Student: The target is the YgiT-type zinc finger protein from Paenibacillus.

Target sequence: MSDWSRIQKRCGCGAAMMIHMHTLIYKRRVQIAEVPVYSCARCGIYEPVPMIRQELMTLLAELNEQTPSGSLSFAERSEWAAIVRDTLTSEGAGAAEEEGLGPAIQQAVQGRIDLLLDLYRFAFAAGEATWMAEIERRLSSLTGVALNGMKMESN

Starting binder: EPILDLDDDGNILGRYVPDDDGRVYYVSFWDDDDDDDDPVYYQATVNNDPYGYEITSITKVRR

Predicted complex (target, then binder):
Amino acid sequence: MSDWSRIQKRCGCGAAMMIHMHTLIYKRRVQIAEVPVYSCARCGIYEPVPMIRQELMTLLAELNEQTPSGSLSFAERSEWAAIVRDTLTSEGAGAAEEEGLGPAIQQAVQGRIDLLLDLYRFAFAAGEATWMAEIERRLSSLTGVALNGMKMESN
Amino acid sequence: EPILDLDDDGNILGRYVPDDDGRVYYVSFWDDDDDDDDPVYYQATVNNDPYGYEITSITKVRR
Repeated sequence: MSDWSRIQKRCGCGAAMMIHMHTLIYKRRVQIAEVPVYSCARCGIYEPVPMIRQELMTLLAELNEQTPSGSLSFAERSEWAAIVRDTLTSEGAGAAEEEGLGPAIQQAVQGRIDLLLDLYRFAFAAGEATWMAEIERRLSSLTGVALNGMKMESN
Repeated sequence: EPILDLDDDGNILGRYVPDDDGRVYYVSFWDDDDDDDDPVYYQATVNNDPYGYEITSITKVRR
């Protein structure tokens, strides 16, 4: 069991939180578009989805070093965010109002992980070390854990 | 979807809301340092840059 499968979240007030894509402004000068964010309609609070927290913090550190202004897309640098964006776009507004989006996002992320695990086994059998390393990076970004900490089929 | 204010710790501090005359207001909520438990409203000045807008100043407004 992995934390990447936990998409459903409840606010401290007890209401279910919804996932939307938002633009965030950092230090008044940098727009970070396409960030998945939980929101609570009852309390009006917003928080970035924890699954992308590490990638977001890494981005903020880079922005502090470079001090840029302007706009960038978070989904272009986070595979998890890109999957969420694509899922929300294809499911439509009706699914967004029901509990169907959380399971749909969870299913899409898990499907990508399953595909990457299959590709990893193929790359290993083919001796493709560079390809294996790229797959490991993508799996880590989707799950938040190193590959050796994931459940692998070793049989 | 509102544009959200992000701090260095990855927390959302508030949101930016345009009004009818093209001005942008900042609505903060749950600042642990700045509130008497009430939301604070600010008027934000923005740069009309084609590369996106930048918040150049924020002035507290009365509610």

Every structure and binding effect here, however plausible, is computed rather than measured.

The first candidate is D5S+D9A. Binder D5 grazes target I25, and the backbone of D9 hydrogen-bonds to target R53. Is it a predicted upgrade?

Tutor: No, a large downgrade, with no reliable binding pose. Losing two negative charges may matter, but neither change can be singled out.

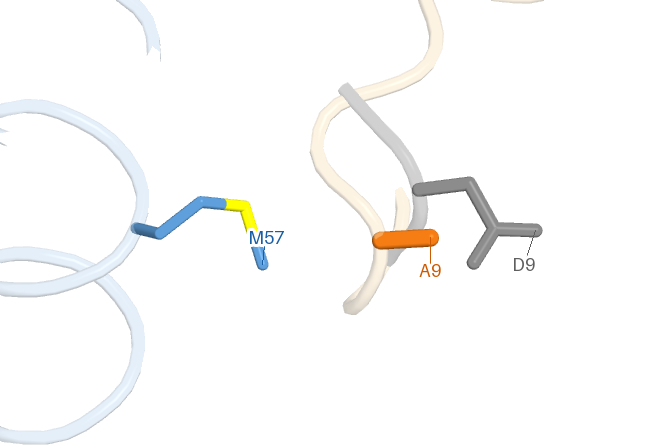
D9A near target M57, with the old side chain gray, the new one orange and the target blue. Each close-up shows one of several predicted models, with close polar atoms joined by dashes; only those that persist from model to model count as bonds in the text.

Student: Next is L6V+I55V+I58L. L6 pairs its backbone with target I25 and touches L24, L56 and L60; I55 and I58 rest on target R28. Does predicted binding retain, exceed or fall short of the starting level?

Tutor: It exceeds it, making this the current lead. V6 keeps the pairing and trades target L56 for Y26, while V55 and L58 stay on R28. Valine suits strands, which may help, though the credit is shared.

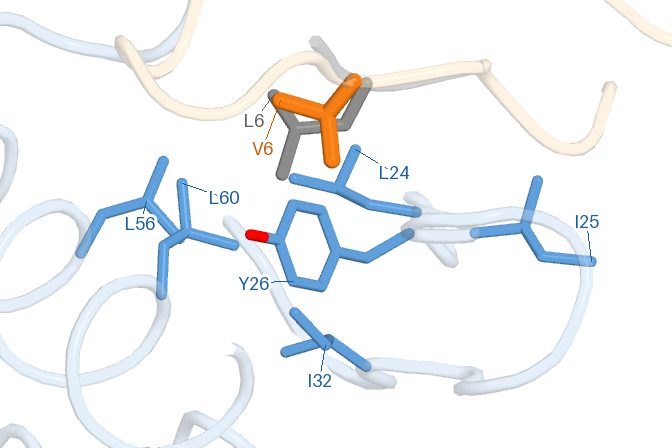
L6V among target L24, I25, Y26, I32, L56 and L60.

Student: How would you characterise R15L+E54D? R15 lies against target Y46, and E54 skims R28 and R29.

Tutor: Neutral: predicted binding is about unaltered, so the lead stays. Both replacements keep similar contacts, perhaps explaining the tie, although binder E1 loses touch with target H20 and H22.

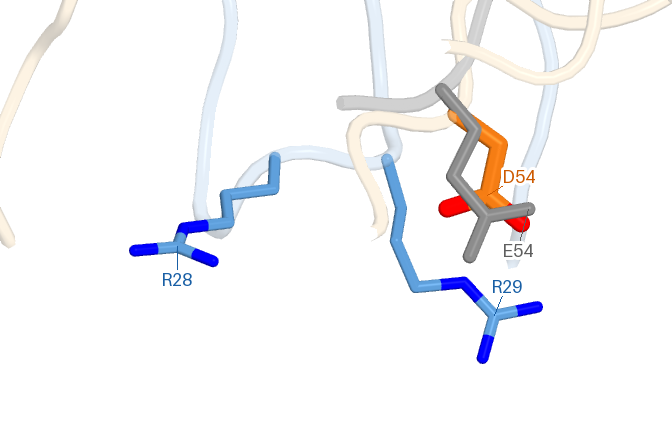
E54D beside target R28 and R29.

Student: Neither residue changed in V27R+D32E steadily contacts the target. Is the predicted effect on affinity positive, negative or null?

Tutor: Positive, and both changes carry forward. Neither new residue makes steady contact either, but binder F29 now reaches target I45. Any benefit is presumably indirect.

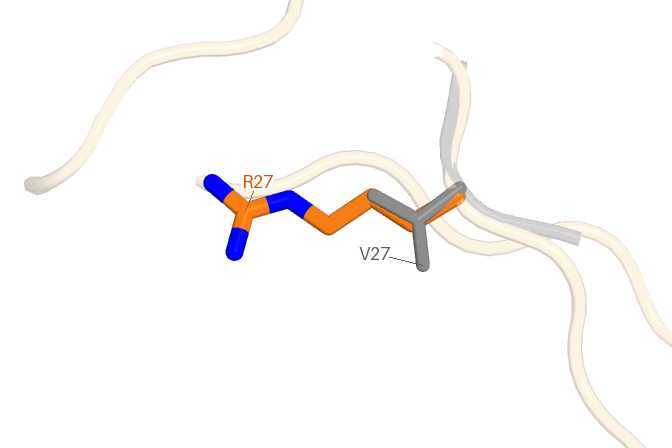
V27R, with no target residue close enough to draw.

Student: Is D7N+Y16H predicted to bind better? D7 brushes target Y26 and L60, and Y16 leans on I25.

Tutor: No, far worse. Those contacts persist, but the pose shifts and binder Y53 leaves target I25 and Q31. The lost charge or the smaller, more polar ring could be responsible.

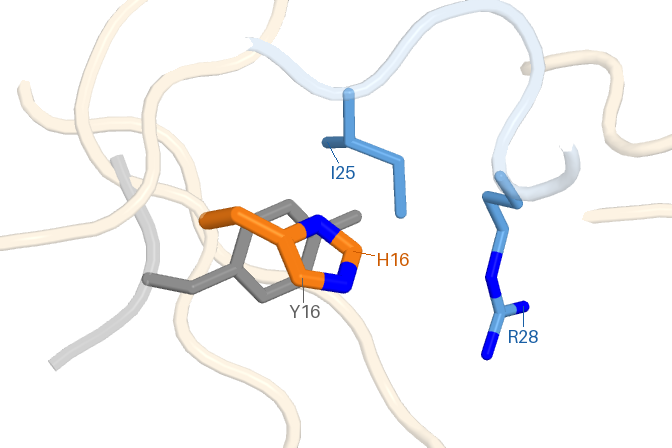
Y16H with target I25 and R28.

Student: In the lead, I3 touches target T23 and I25, while Y53 touches I25 and Q31. Is I3V+Y53F an upgrade?

Tutor: Yes, a predicted upgrade, and it becomes the current lead. V3 keeps both contacts. F53 adds packing against target R29 and a backbone hydrogen bond to S69. Dropping the hydroxyl may let the ring settle better, though V3 could contribute.

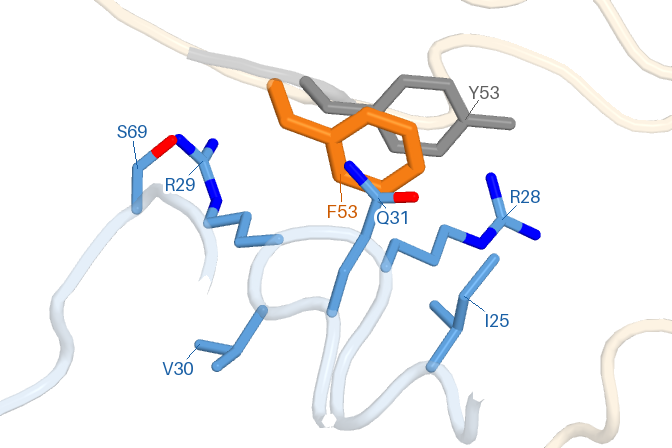
Y53F among target I25, R28, R29, V30, Q31 and S69.

Student: What about L4V+R15F? L4 pairs with the backbone of target T23 and I25 and nestles among H22, L24, V37 and Y46; R15 now only grazes G44 and Y46. Does it retain, exceed or fall short of the lead?

Tutor: It falls far short in the predictions. F15 rests on target Y46, and V4 keeps the pairing but loses H22 and V37. Valine may be too short for this hydrophobic patch.

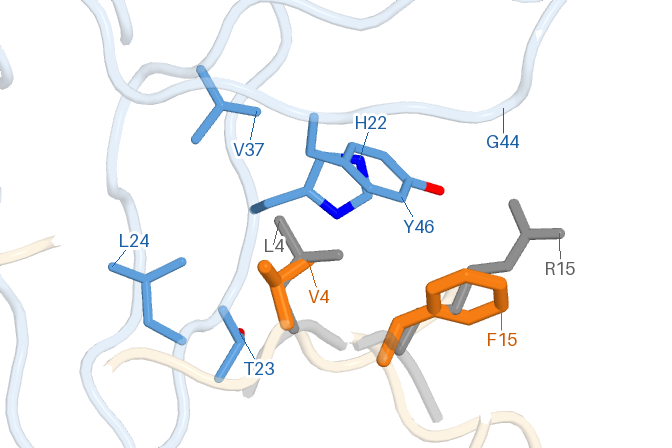
L4V+R15F near target H22, T23, L24, V37, G44 and Y46.

Student: Characterise D37N+K60R, where neither original residue has a lasting target contact.

Tutor: Neutral for predicted binding, so it isn't kept. The replacements also stay clear of the target, and both are chemically mild.

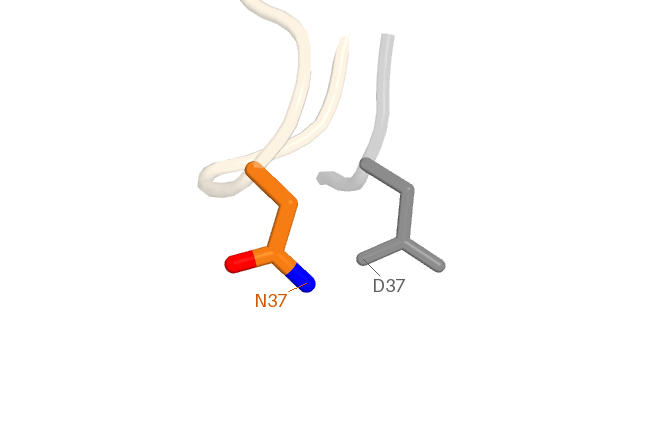
D37N, with no target residue within drawing range.

Student: D38R+N48W also replaces residues without steady target contacts. Positive, negative or null?

Tutor: Negative, as modelled. Neither newcomer engages the target steadily. Elsewhere, binder R15 gains a hydrogen bond to target Y46, while F29 loses target I45 and F53 loses R29. The contacts offer no direct explanation.

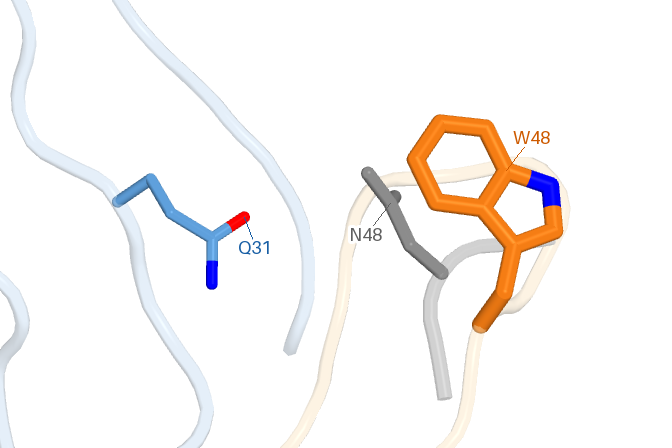
N48W near target Q31.

Student: Is F29L+W30Y+T56L the better predicted binder? F29 covers target G44, I45 and Y46, W30 has no steady contact, and T56 skims R28.

Tutor: No, it is predicted worse. Y30 and L56 add no contacts, and L29 only brushes target G44 and Y46. That surface probably prefers a broad, flat ring.

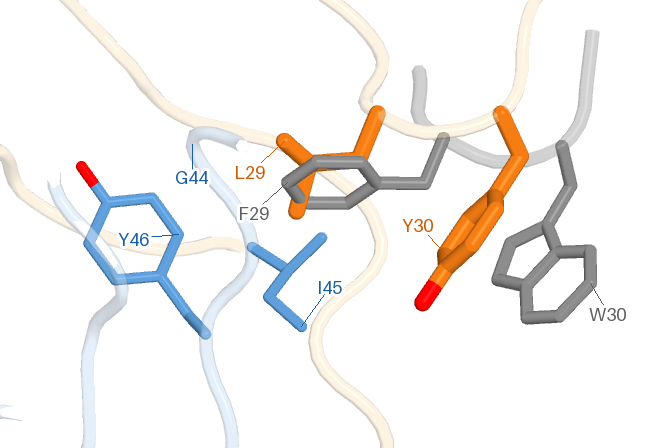
F29L+W30Y by target G44, I45 and Y46.

Student: Is E1L+V55D an upgrade? E1 touches target H22; V55 rests on R28 and pairs with its backbone.

Tutor: No, a large predicted downgrade. L1 adds target H20, but D55 leaves R28 for S69, and binder L58 takes over the pairing. Aspartate is a poor strand former and may displace this segment.

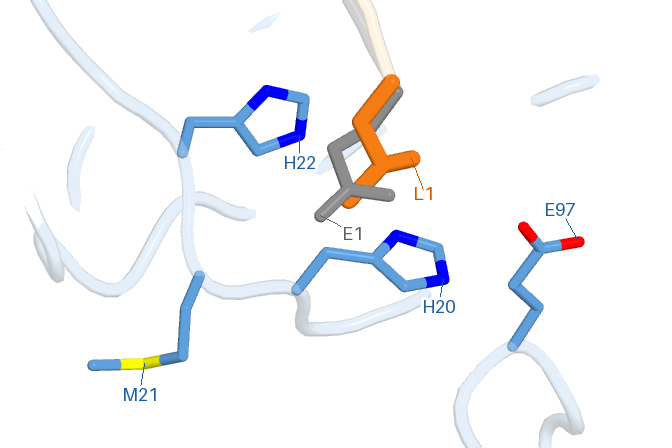
E1L near target H20, M21, H22 and E97.

Student: E1D+L4I alters E1, on target H22, and L4, on H22, L24, V37 and Y46. Does it retain, exceed or fall short of the lead's binding?

Tutor: It is predicted to fall short. D1 hardly reaches the target, I4 loses V37, and binder P2 stops packing against H22 and Y46. Isoleucine branches nearer the backbone than leucine, which may spoil the fit.

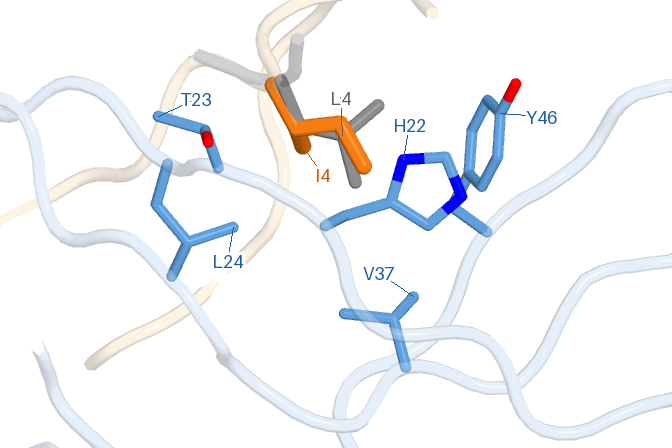
L4I among target H22, T23, L24, V37 and Y46.

Student: Characterise F53S+S57E. F53 touches target I25, R29 and Q31 and bonds to S69; S57 grazes R28.

Tutor: Unfavourable: predicted binding suffers. E57 still just grazes target R28, and S53 only skims R28 and R29. Serine probably cannot replace the ring's packing.

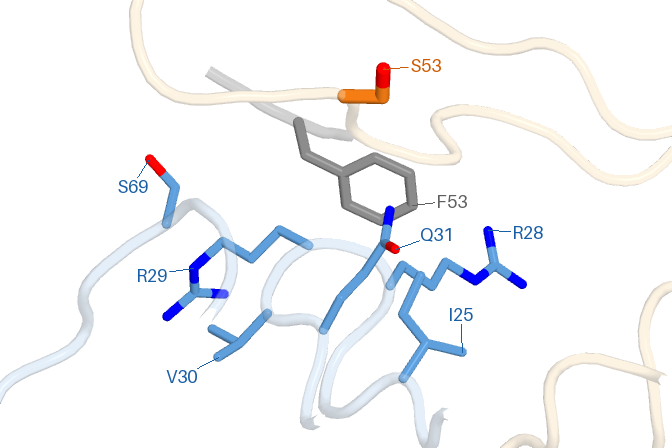
F53S with target I25, R28, R29, V30, Q31 and S69.

Student: P2Q+F53S replaces that same ring along with P2, which touches target H22 and Y46 and hydrogen-bonds to H22. Positive, negative or null?

Tutor: Negative in the predictions. Q2 keeps those contacts and adds backbone pairing with target T23, but S53 again makes little contact. Two setbacks sharing F53S point toward the ring without isolating it.

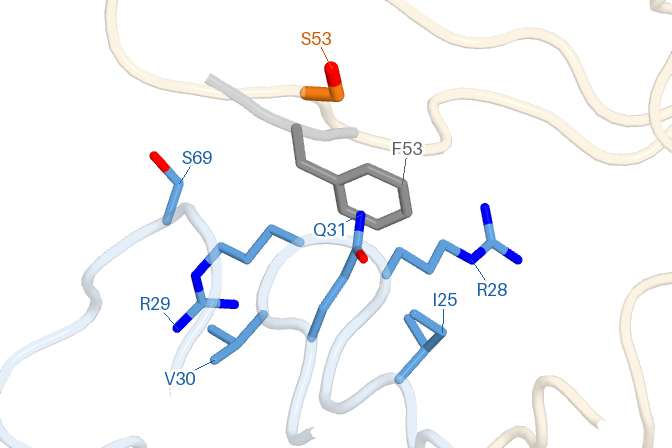
F53S beside target I25, R28, R29, V30, Q31 and S69.

Student: Is Y16L+E54L predicted to bind better? Y16 leans on target I25, and in the current lead E54 forms a salt bridge with R29.

Tutor: No, far worse. L16 scarcely reaches target I25, and L54 touches R29 but cannot pair with its charge. Either loss could matter.

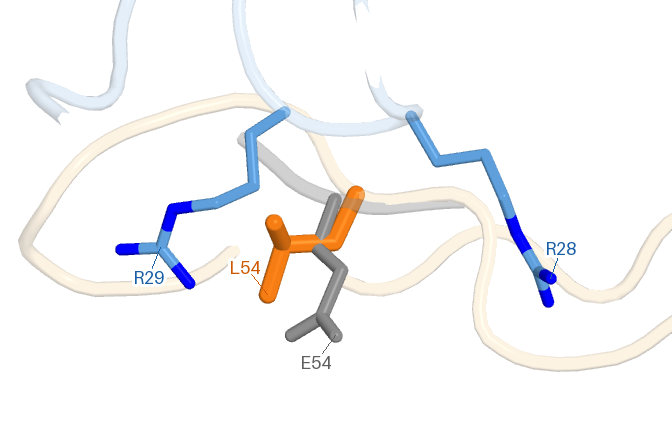
E54L beside target R28 and R29.

Student: Is E1S+V6Y an upgrade? E1 touches target H22, and V6 sits against L24, Y26 and L60.

Tutor: No, a large predicted downgrade, and no dependable pose emerges. Tyrosine may be too bulky for a site that accepts leucine and valine, though E1S could contribute.

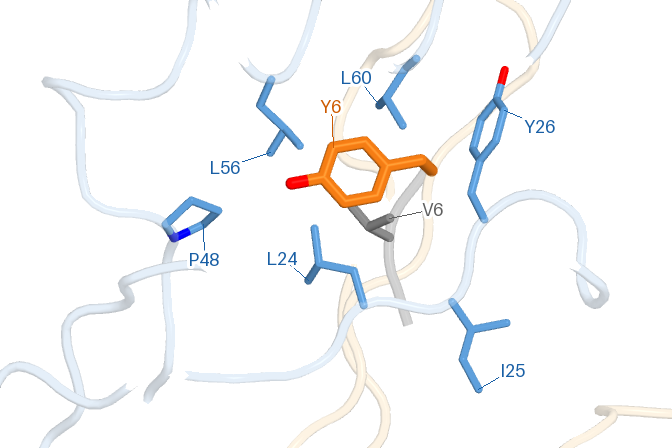
V6Y among target L24, I25, Y26, P48, L56 and L60.

Student: Consider E1I+L4I+D9F. E1 touches target H22, L4 fills its patch by V37, and D9 now just brushes R53 and M57. Does it retain, exceed or fall short?

Tutor: Predicted binding falls far short. The backbone of F9 bonds to target R53, but I1 barely meets H22, I4 again misses V37, and binder V6 loses target L60. The first strand seems less well seated.

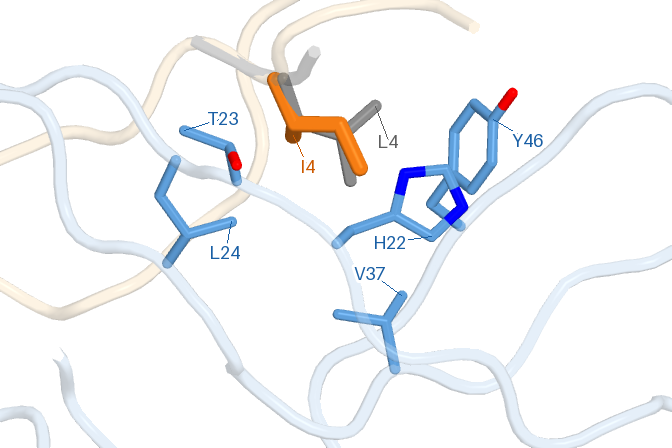
L4I with target H22, T23, L24, V37 and Y46.

Student: Characterise P2L+V3I+F29Y. P2 bonds to target H22, V3 touches T23 and I25, and F29 covers G44, I45 and Y46.

Tutor: Unfavourable for predicted binding. I3 keeps its contacts, but L2 loses the bond to target H22. Y29 hydrogen-bonds to the backbone of G44 while giving up packing on G44 and I45, possibly a poor exchange.

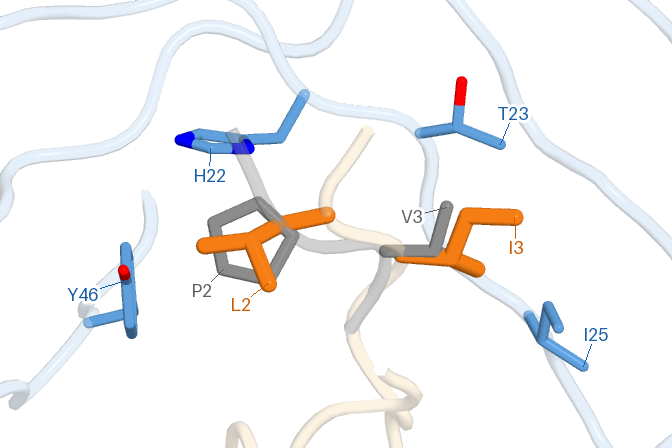
P2L+V3I near target H22, T23, I25 and Y46.

Student: Which design comes out best overall?

Tutor: The one carrying I3V+L6V+V27R+D32E+Y53F+I55V+I58L, with a confident modelled interface and far better predicted binding than the start.

Final binder: EPVLDVDDDGNILGRYVPDDDGRVYYRSFWDEDDDDDDPVYYQATVNNDPYGFEVTSLTKVRR

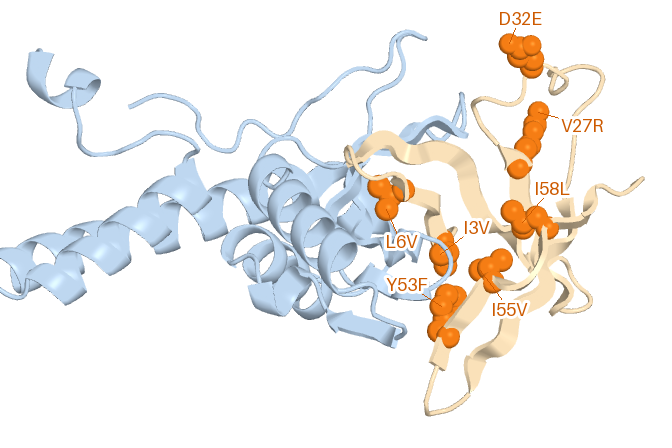
The final complex, with the target pale blue, the binder pale orange and side chains differing from the start as orange spheres.

Student: What does this target want from a binder?

Tutor: The predictions favour two stretches of backbone pairing: binder positions 4 and 6 with target T23 and I25, and position 55 with target R28. Around them, they favour leucine at 4 to reach target V37, compact hydrophobic residues at 3, 6 and 55, and phenylalanine at 29 and 53, lying on target Y46 and I25 respectively. The best design also keeps P2 on target H22, D8 bonded to Y26, I12 on Y46 and P48, Y16 on I25, L58 on R28, and an acid at 54 facing R29.

They disfavour valine or isoleucine at 4, a bulky ring at 6, aspartate at 55, and giving up the rings at 16, 29 or 53. Every candidate combines changes, so each single-position preference remains an inference.